Substitutions in a nanobody against a Nocardioides helix-turn-helix protein

Target sequence: MDKADHGKRLKAAMASHGVSNEALADAIDVGKKTVYNWRAGHTMPSESDRAKLRDLLGAYDYAGDPVEAAVYRSELSEDRQHVVVGFYLRQLREQRAEEAS

Starting nanobody (numbered sequentially): QVQLQESGGGLVQPGGSLRLSCAASGSPIRDYSVGWYRQPPGKQREWVATISSSGNTYYADSVKGRFAISRDNAKNTVYLQMNDLKPEDTAVYYCNASLGFDHSWGQGTQVTVSS

In silico complex, binder last:
Amino acid sequence: MDKADHGKRLKAAMASHGVSNEALADAIDVGKKTVYNWRAGHTMPSESDRAKLRDLLGAYDYAGDPVEAAVYRSELSEDRQHVVVGFYLRQLREQRAEEAS
Amino acid sequence: QVQLQESGGGLVQPGGSLRLSCAASGSPIRDYSVGWYRQPPGKQREWVATISSSGNTYYADSVKGRFAISRDNAKNTVYLQMNDLKPEDTAVYYCNASLGFDHSWGQGTQVTVSS
């Protein structure tokens, strides 16, 4: 997962949980600029910071689904990318629940 | 699907205490990261506190030292102990359980802090 894809996933997870940049920075004891740079895709969080982010936001950084990657590289706006990925992941979850029953 | 029901809200004087409960059904809560959120009147929902499945806790600065989140996996319940309550804590409080990309939200419980 590259920095840009990670940044998009982080933004989506923060929006889904209603967690602001400031609240996240304070919660995991990093600078506000650090959170900005992660979201913008300029830098990657350390593994120790990623563990805290997963605690707060769930497995937001799950990589390896080619459909998600394709959507984030698409011409869709950022907001529309999030809508499409959210719908896709819900469909996968529902399918897996049906197979498990 | 985990289903969540909040309880424990009410009217309390400034300086008072309340304990909110987030009771889960349909799935064991032990596998979920659970957060408390609040929506003050006329404002956007804001994050309050989170407890991970492994028991790590995180707090918004505005509640540190006053609120404590905990989980009791045997009772399938997560708690928010709220002490030294202030008028600005007045809000509808929601719990959220997260596993992977999916979220389940409770319907909320009203907390009102007024003299």
């Amino acid at each position: 997962m590259d920095k840009a894809d990670h940044g998009k996933r982080l933004k989506a997870a923060m929006a889904s949980h209603g967690v602001s940049n400031e609240a996240l920075a304070d919660a995991i004891d990093v600078g506000k600029k650090t959170v900005y740079n992660w979201r913008a895709g300029h830098t990657m969080p350390s593994e120790s910071d990623r563990a805290k982010l997963r605690d707060l936001l769930g497995a937001y950084d799950y990589a390896g689904d080619p459909v998600e990657a394709a959507v984030y590289r698409s011409e869709l706006s950022e907001d529309r990318q999030h809508v499409v990925v959210g719908f896709y992941l819900r469909q996968l979850r529902e399918q897996r629940a049906e197979e498990a029953s | 699907q985990v289903q969540l029901q909040e309880s424990g809200g009410g009217l309390v004087q400034p300086g008072g205490s309340l304990r909110l409960s987030c009771a889960a059904s349909g799935s064991p809560i032990r596998d979920y990261s659970v957060g408390w959120y609040r929506q003050p009147p006329g404002k956007q929902r804001e994050w309050v506190a989170t407890i991970s499945s492994s028991g790590n806790t995180y707090y918004a600065d505005s509640v540190k030292g006053r609120f404590a989140i905990s989980r009791d996996n045997a009772k399938n319940t997560v708690y928010l102990q709220m002490n030294d309550l202030k008028p600005e804590d007045t809000a509808v409080y929601y719990c959220n359980a997260s596993l992977g990309f999916d979220h389940s939200w409770g319907q909320g419980t009203q907390v009102t802090v007024s003299s």

All structures and binding outcomes here were computed, not measured.

Variant 1. Tyr58Asn/Tyr59Leu/Asp102Ala scored far below the starting design, with no reliable model of the complex. In CDR2, Tyr58 had packed against target Lys52, Asp55 and Leu56 and hydrogen-bonded to Asp55, whereas the other replaced residues had made little contact. Losing that ring was the likeliest cause.

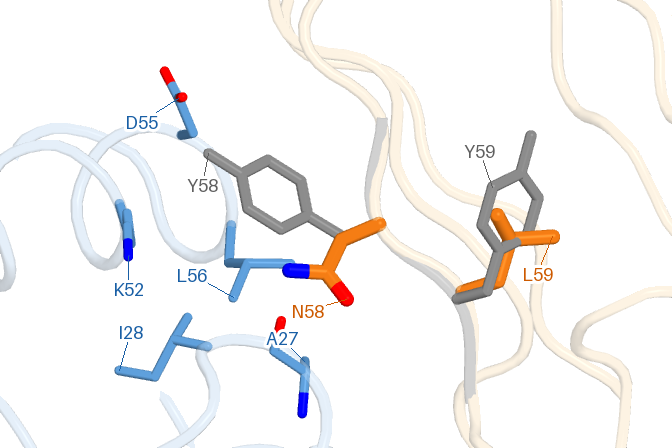
Tyr58Asn/Tyr59Leu overlaid on the earlier pose near target Lys52, Asp55 and Leu56, with old side chains gray, new ones orange and target residues blue. In every panel, a dashed line is a polar contact in that particular model; the description keeps to bonds found in a majority of the models.

Variant 2. Ser52Asp/Tyr58Phe/Ser98Arg was predicted to impair binding severely, and its placement was uncertain. Phe58 lacked the hydroxyl that had bonded to target Asp55. Ser52, also in CDR2, had rested against that same aspartate, so a negative charge there may have been repelled.

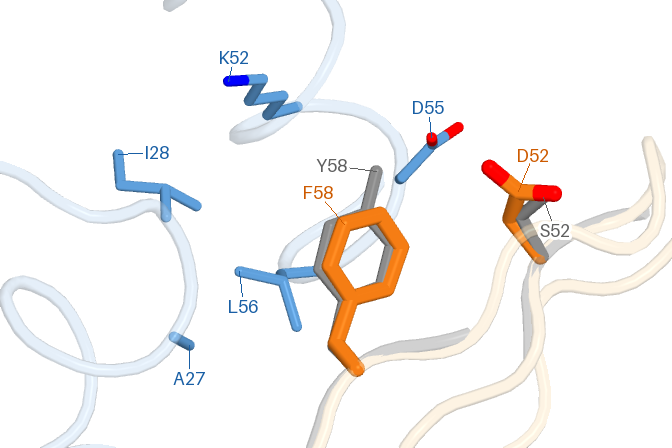
Tyr58Phe/Ser52Asp overlaid on the earlier pose near target Asp55 and Leu56.

Variant 3. With Ser98Tyr/Gly100Gln/Asp102Phe, all in CDR3, predicted binding was essentially unchanged. The pose shifted: where serine had only grazed the target, Tyr98 packed on its Leu56, Leu57 and Gly58 and bonded to the backbone of Asp55 and Leu56. Gln100 reached target Leu89, while Phe102 made no lasting contact. Why the added contacts brought no gain was unclear.

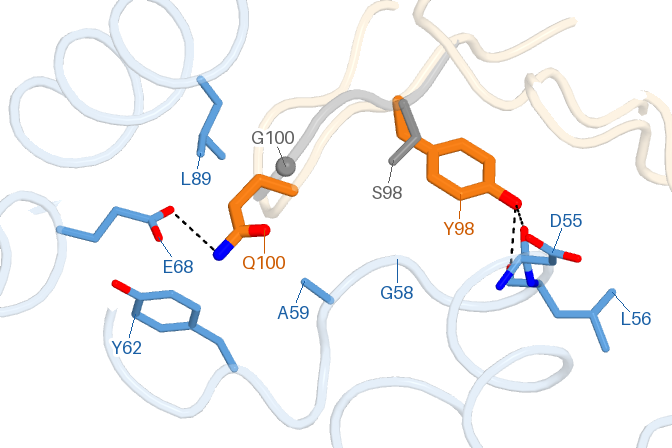
Ser98Tyr/Gly100Gln near target Asp55, Leu56 and Leu89, with the old binder overlaid on the new pose.

Variant 4. Tyr58Lys/Tyr59His/Gly100Pro came out far behind in the prediction, without a dependable pose. Lysine probably could not replace the flat packing surface of Tyr58, and proline may have constrained CDR3.

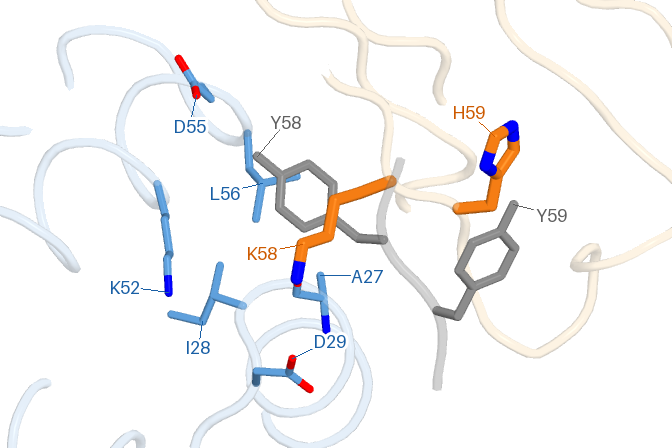
Tyr58Lys/Tyr59His near target Lys52, Asp55 and Leu56.

Variant 5. Ser33Lys/Ser52His/Asn56Ala sharply reduced predicted binding and left the pose unresolved. All the replaced residues had engaged target Asp55: Ser33 of CDR1 bonded to its backbone, Ser52 packed against it, and Asn56 of CDR2 hydrogen-bonded to it. Alanine could not keep that bond, and the larger side chains may have crowded the site.

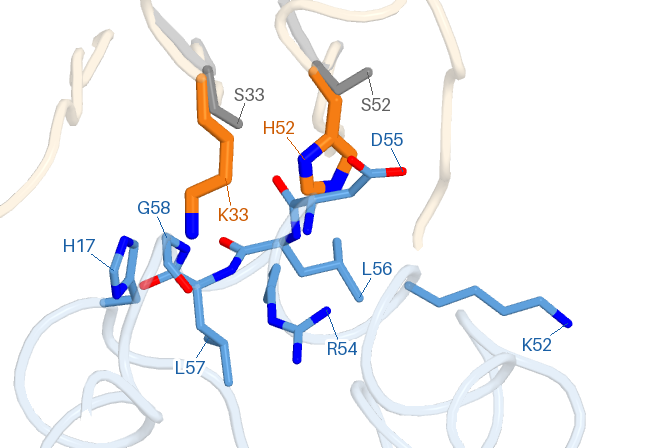
Ser33Lys/Ser52His overlaid on the earlier pose around target Asp55.

Variant 6. Ser98Phe/Gly100Val/Asp102Val scored above the starting design and became the current lead. In a shifted pose, Phe98 covered target His17, Leu56, Leu57 and Gly58, Val100 met target Tyr62, and Val102 packed on His17, where aspartate had made no steady contact. Framework Lys64 also gained a bond to the backbone of target Asp26. Burial of nonpolar surface plausibly explained the gain, though no substitution was tested alone.

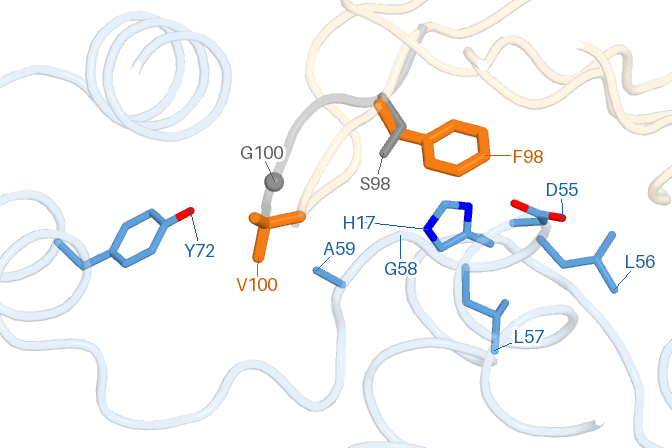
Ser98Phe/Gly100Val near target His17, Leu56 and Leu57, with the old binder overlaid on the new pose.

Variant 7. Ser52Leu/Tyr59Ile/Phe98Tyr fell far below the current lead, and no trustworthy complex emerged. Tyr98 had been accommodated in variant 3, so suspicion fell more on leucine, which put nonpolar bulk beside target Asp55.

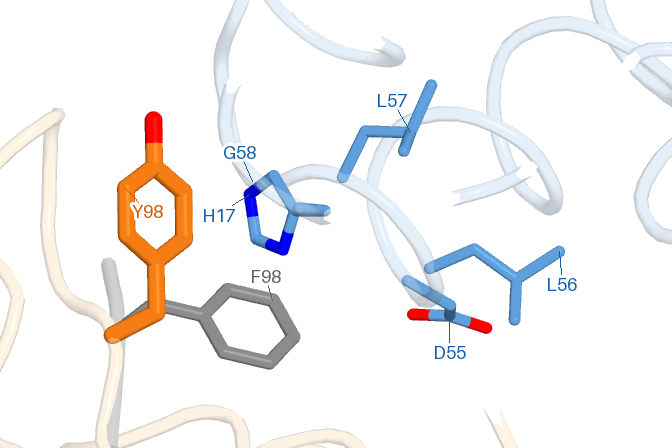
Phe98Tyr overlaid on the earlier pose near target His17, Leu56 and Leu57.

Variant 8. Tyr32Asn/Tyr59Phe/Asn96Ser was predicted to improve binding and became the current lead. Positions 32 (CDR1) and 96 (CDR3) lost faint contacts with target Val83 and His17, respectively, and Phe59 brushed target Ala27 as tyrosine had. The hydrogen bond from framework Tyr37 moved from the backbone of His17 to its side chain. These small changes did not clearly explain the gain.

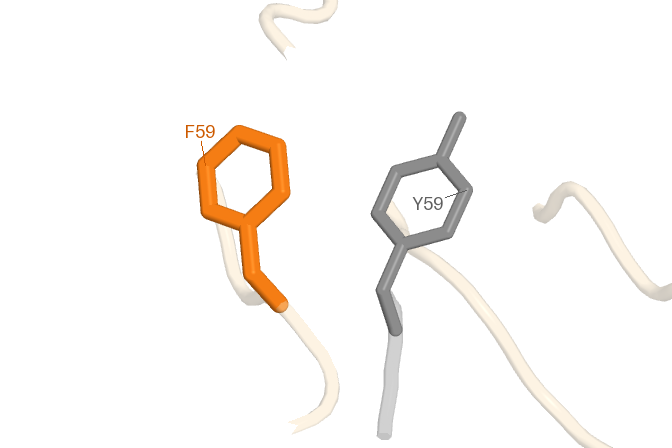
Tyr59Phe, with no target residue close enough to be drawn.

Variant 9. Tyr58Phe/Phe59Tyr/Phe98Tyr came out behind the current lead in the prediction. Phe58 kept the packing on target Ile28, Lys52, Asp55 and Leu56 but lost the hydrogen bond to Asp55. Tyr98 bonded to the Leu56 backbone but no longer packed on Leu56 or Gly58, and position 59 remained marginal. The losses apparently outweighed new CDR3 contacts with target Ala12, Ala13 and Ser16.

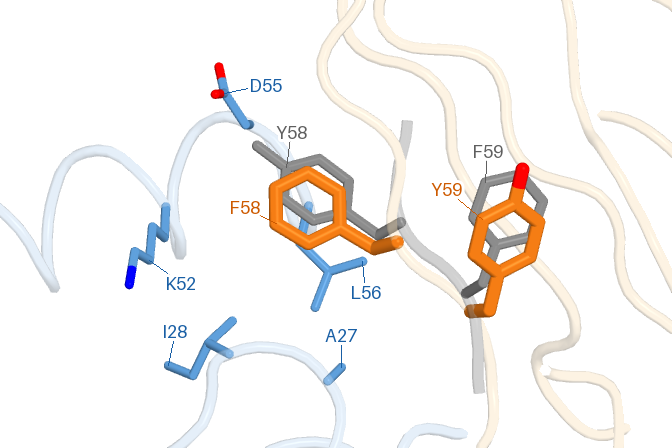
Tyr58Phe/Phe59Tyr near target Ile28, Lys52, Asp55 and Leu56.

Variant 10. With Asn32Arg/Ser96Asn/Phe101Ile, predicted binding improved, and this variant became the current lead. Arg32 only skimmed target His82, and the restored Asn96 made no steady contact. In CDR3, Ile101 gave up the packing of phenylalanine on target Tyr60 and His82, and Val100 lost contact with target Ala59. The contacts did not account for the result.

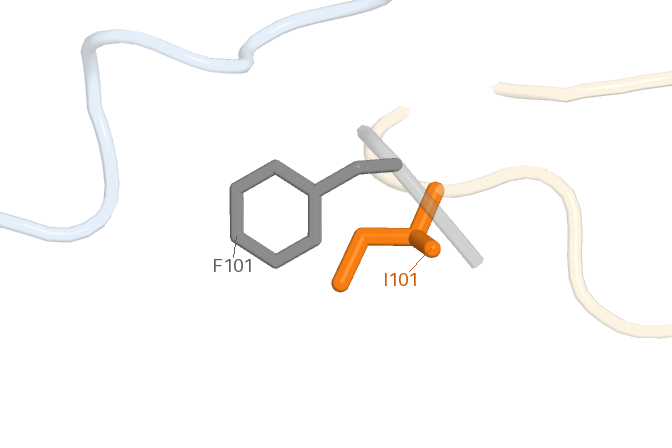
Phe101Ile, with the old binder overlaid on the new pose and no target residue close enough to be drawn.

Variant 11. Thr50Pro/Leu99Val/Val100Leu scored far below the current lead and could not be placed reliably. Thr50 of CDR2 had packed on target Leu56, the Leu99 backbone had bonded to that of target Ala59, and Val100 by then lay against target Tyr72. Proline may have distorted the CDR2 strand, or the altered branching may have unsettled CDR3.

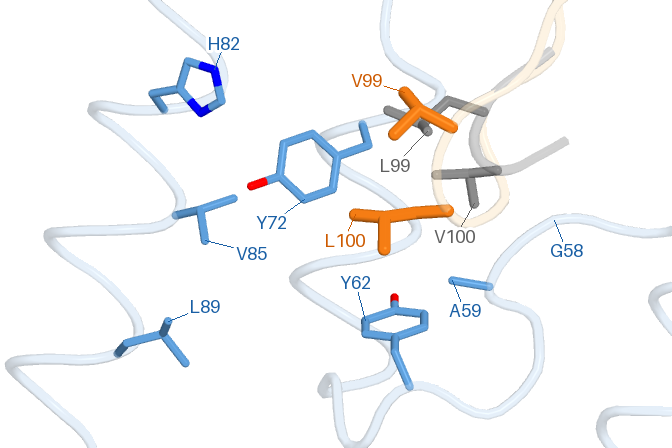
Val100Leu/Leu99Val near target Ala59, Tyr62 and Tyr72.

Variant 12. Tyr58Phe/Phe59Gly/Val100Ser greatly reduced predicted binding. The pose moved, and Phe58 lost both the bond to target Asp55 and the packing on Ile28 and Lys52. Ser100 took over the backbone bond to target Ala59 from Leu99 but did not pack on Tyr72, and Val102 left target His17. Gly59, which made no steady contact, may have loosened CDR2.

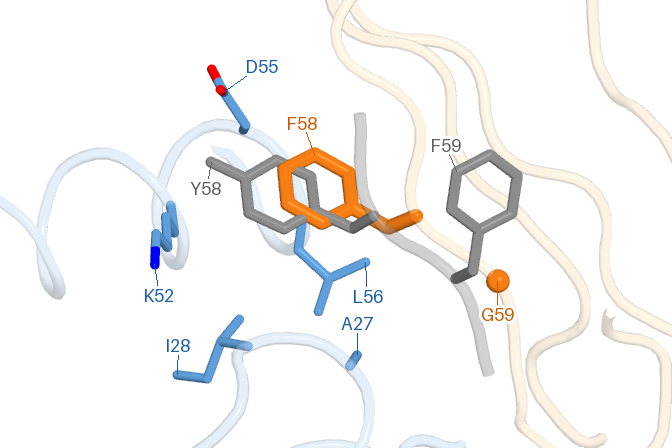
Tyr58Phe/Phe59Gly near target Ile28, Lys52 and Asp55.

Variant 13. Thr50Lys/Phe59Arg/Phe98Leu was predicted to impair binding heavily, with no credible pose. Thr50 and Phe98 had both packed on target Leu56. A long, charged side chain at 50 and a smaller, nonaromatic one at 98 probably suited that nonpolar surface poorly.

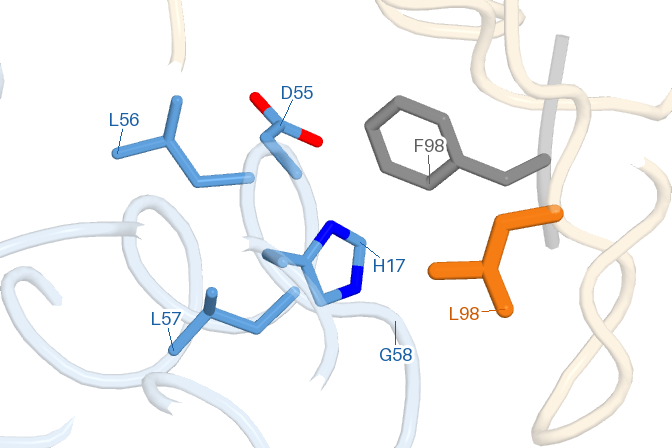
Phe98Leu near target His17, Leu56 and Leu57.

Variant 14. Phe59Tyr/Phe98Gly/Val102Asp came out far behind in the prediction. Tyr59 still grazed target Ala27, but glycine removed the packing around target Leu56 and Leu57, and Asp102 did not hold target His17. The pose shifted, the Gly98 backbone bonded to target Arg93, and Leu99 lost its bond to target Ala59. The nonpolar side chains had probably anchored CDR3.

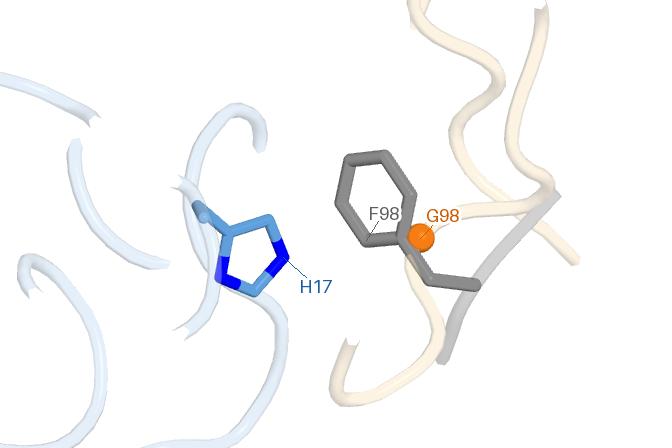
Phe98Gly near target His17, with the old binder overlaid on the new pose.

Variant 15. Ser27Pro/Phe59Glu/Leu99Phe scored below the current lead. Pro27 (CDR1) and Glu59 lost light contacts with target Asp79 and Ala27, respectively. Phe99 packed on target Tyr72 and His82, but the backbone bond to Ala59 disappeared, suggesting that the ring had drawn the loop out of position.

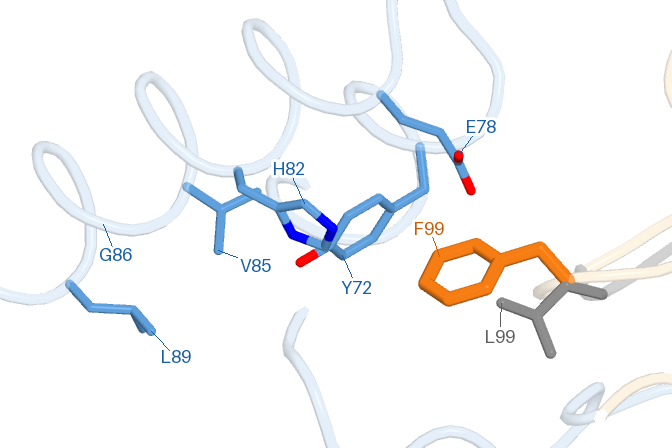
Leu99Phe near target Tyr72 and His82.

Variant 16. For Arg32Phe/Tyr58Leu/Leu99Phe, predicted binding dropped steeply and the pose was undetermined. Arg32 had been peripheral, and Phe99 had still allowed a defined complex in variant 15. This pointed to Leu58, which offered neither a ring nor a hydroxyl for target Asp55.

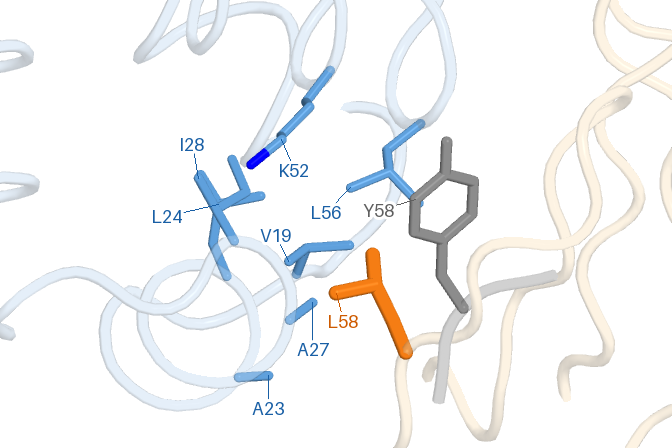
Tyr58Leu near target Ile28, Lys52 and Leu56.

Variant 10 was the best design overall, scoring far above the start with a confidently predicted interface. It combined the changes of variants 6, 8 and 10, a net Tyr32Arg/Tyr59Phe/Ser98Phe/Gly100Val/Phe101Ile/Asp102Val.

Final sequence: QVQLQESGGGLVQPGGSLRLSCAASGSPIRDRSVGWYRQPPGKQREWVATISSSGNTYFADSVKGRFAISRDNAKNTVYLQMNDLKPEDTAVYYCNAFLVIVHSWGQGTQVTVSS

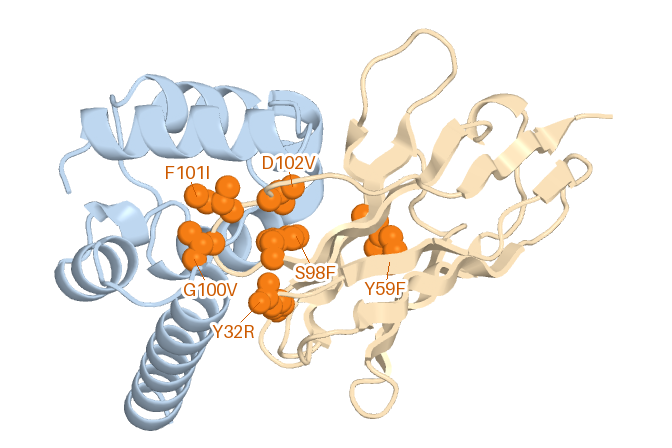
The final complex, with the target pale blue, the binder pale orange and side chains that differ from the start as orange spheres.

The predictions favored a binder that surrounded target Asp55 and Leu56 and covered His17, although substitutions were always combined and individual roles remain inferred. On the binder, position 58 was best served by tyrosine, supplying both ring packing and a bond to Asp55; every variant that replaced it fell behind. Small polar residues suited the neighboring sites, with Ser33, Ser52 and Asn56 around Asp55 and Thr50 on Leu56. Framework Tyr37 held target His17, and framework Trp47 packed on target Val19, Ala27 and Leu56.

In CDR3, the predictions favored phenylalanine at 98 over the target's His17 and Leu56–Gly58 patch, leucine at 99 with its backbone bonded to target Ala59, and valines at 100 and 102 against target Tyr72 and His17. They argued against bulk or charge at binder positions 33, 50 and 52, against removing the ring at 58 or 98, and against trading the position 99 backbone bond for extra packing.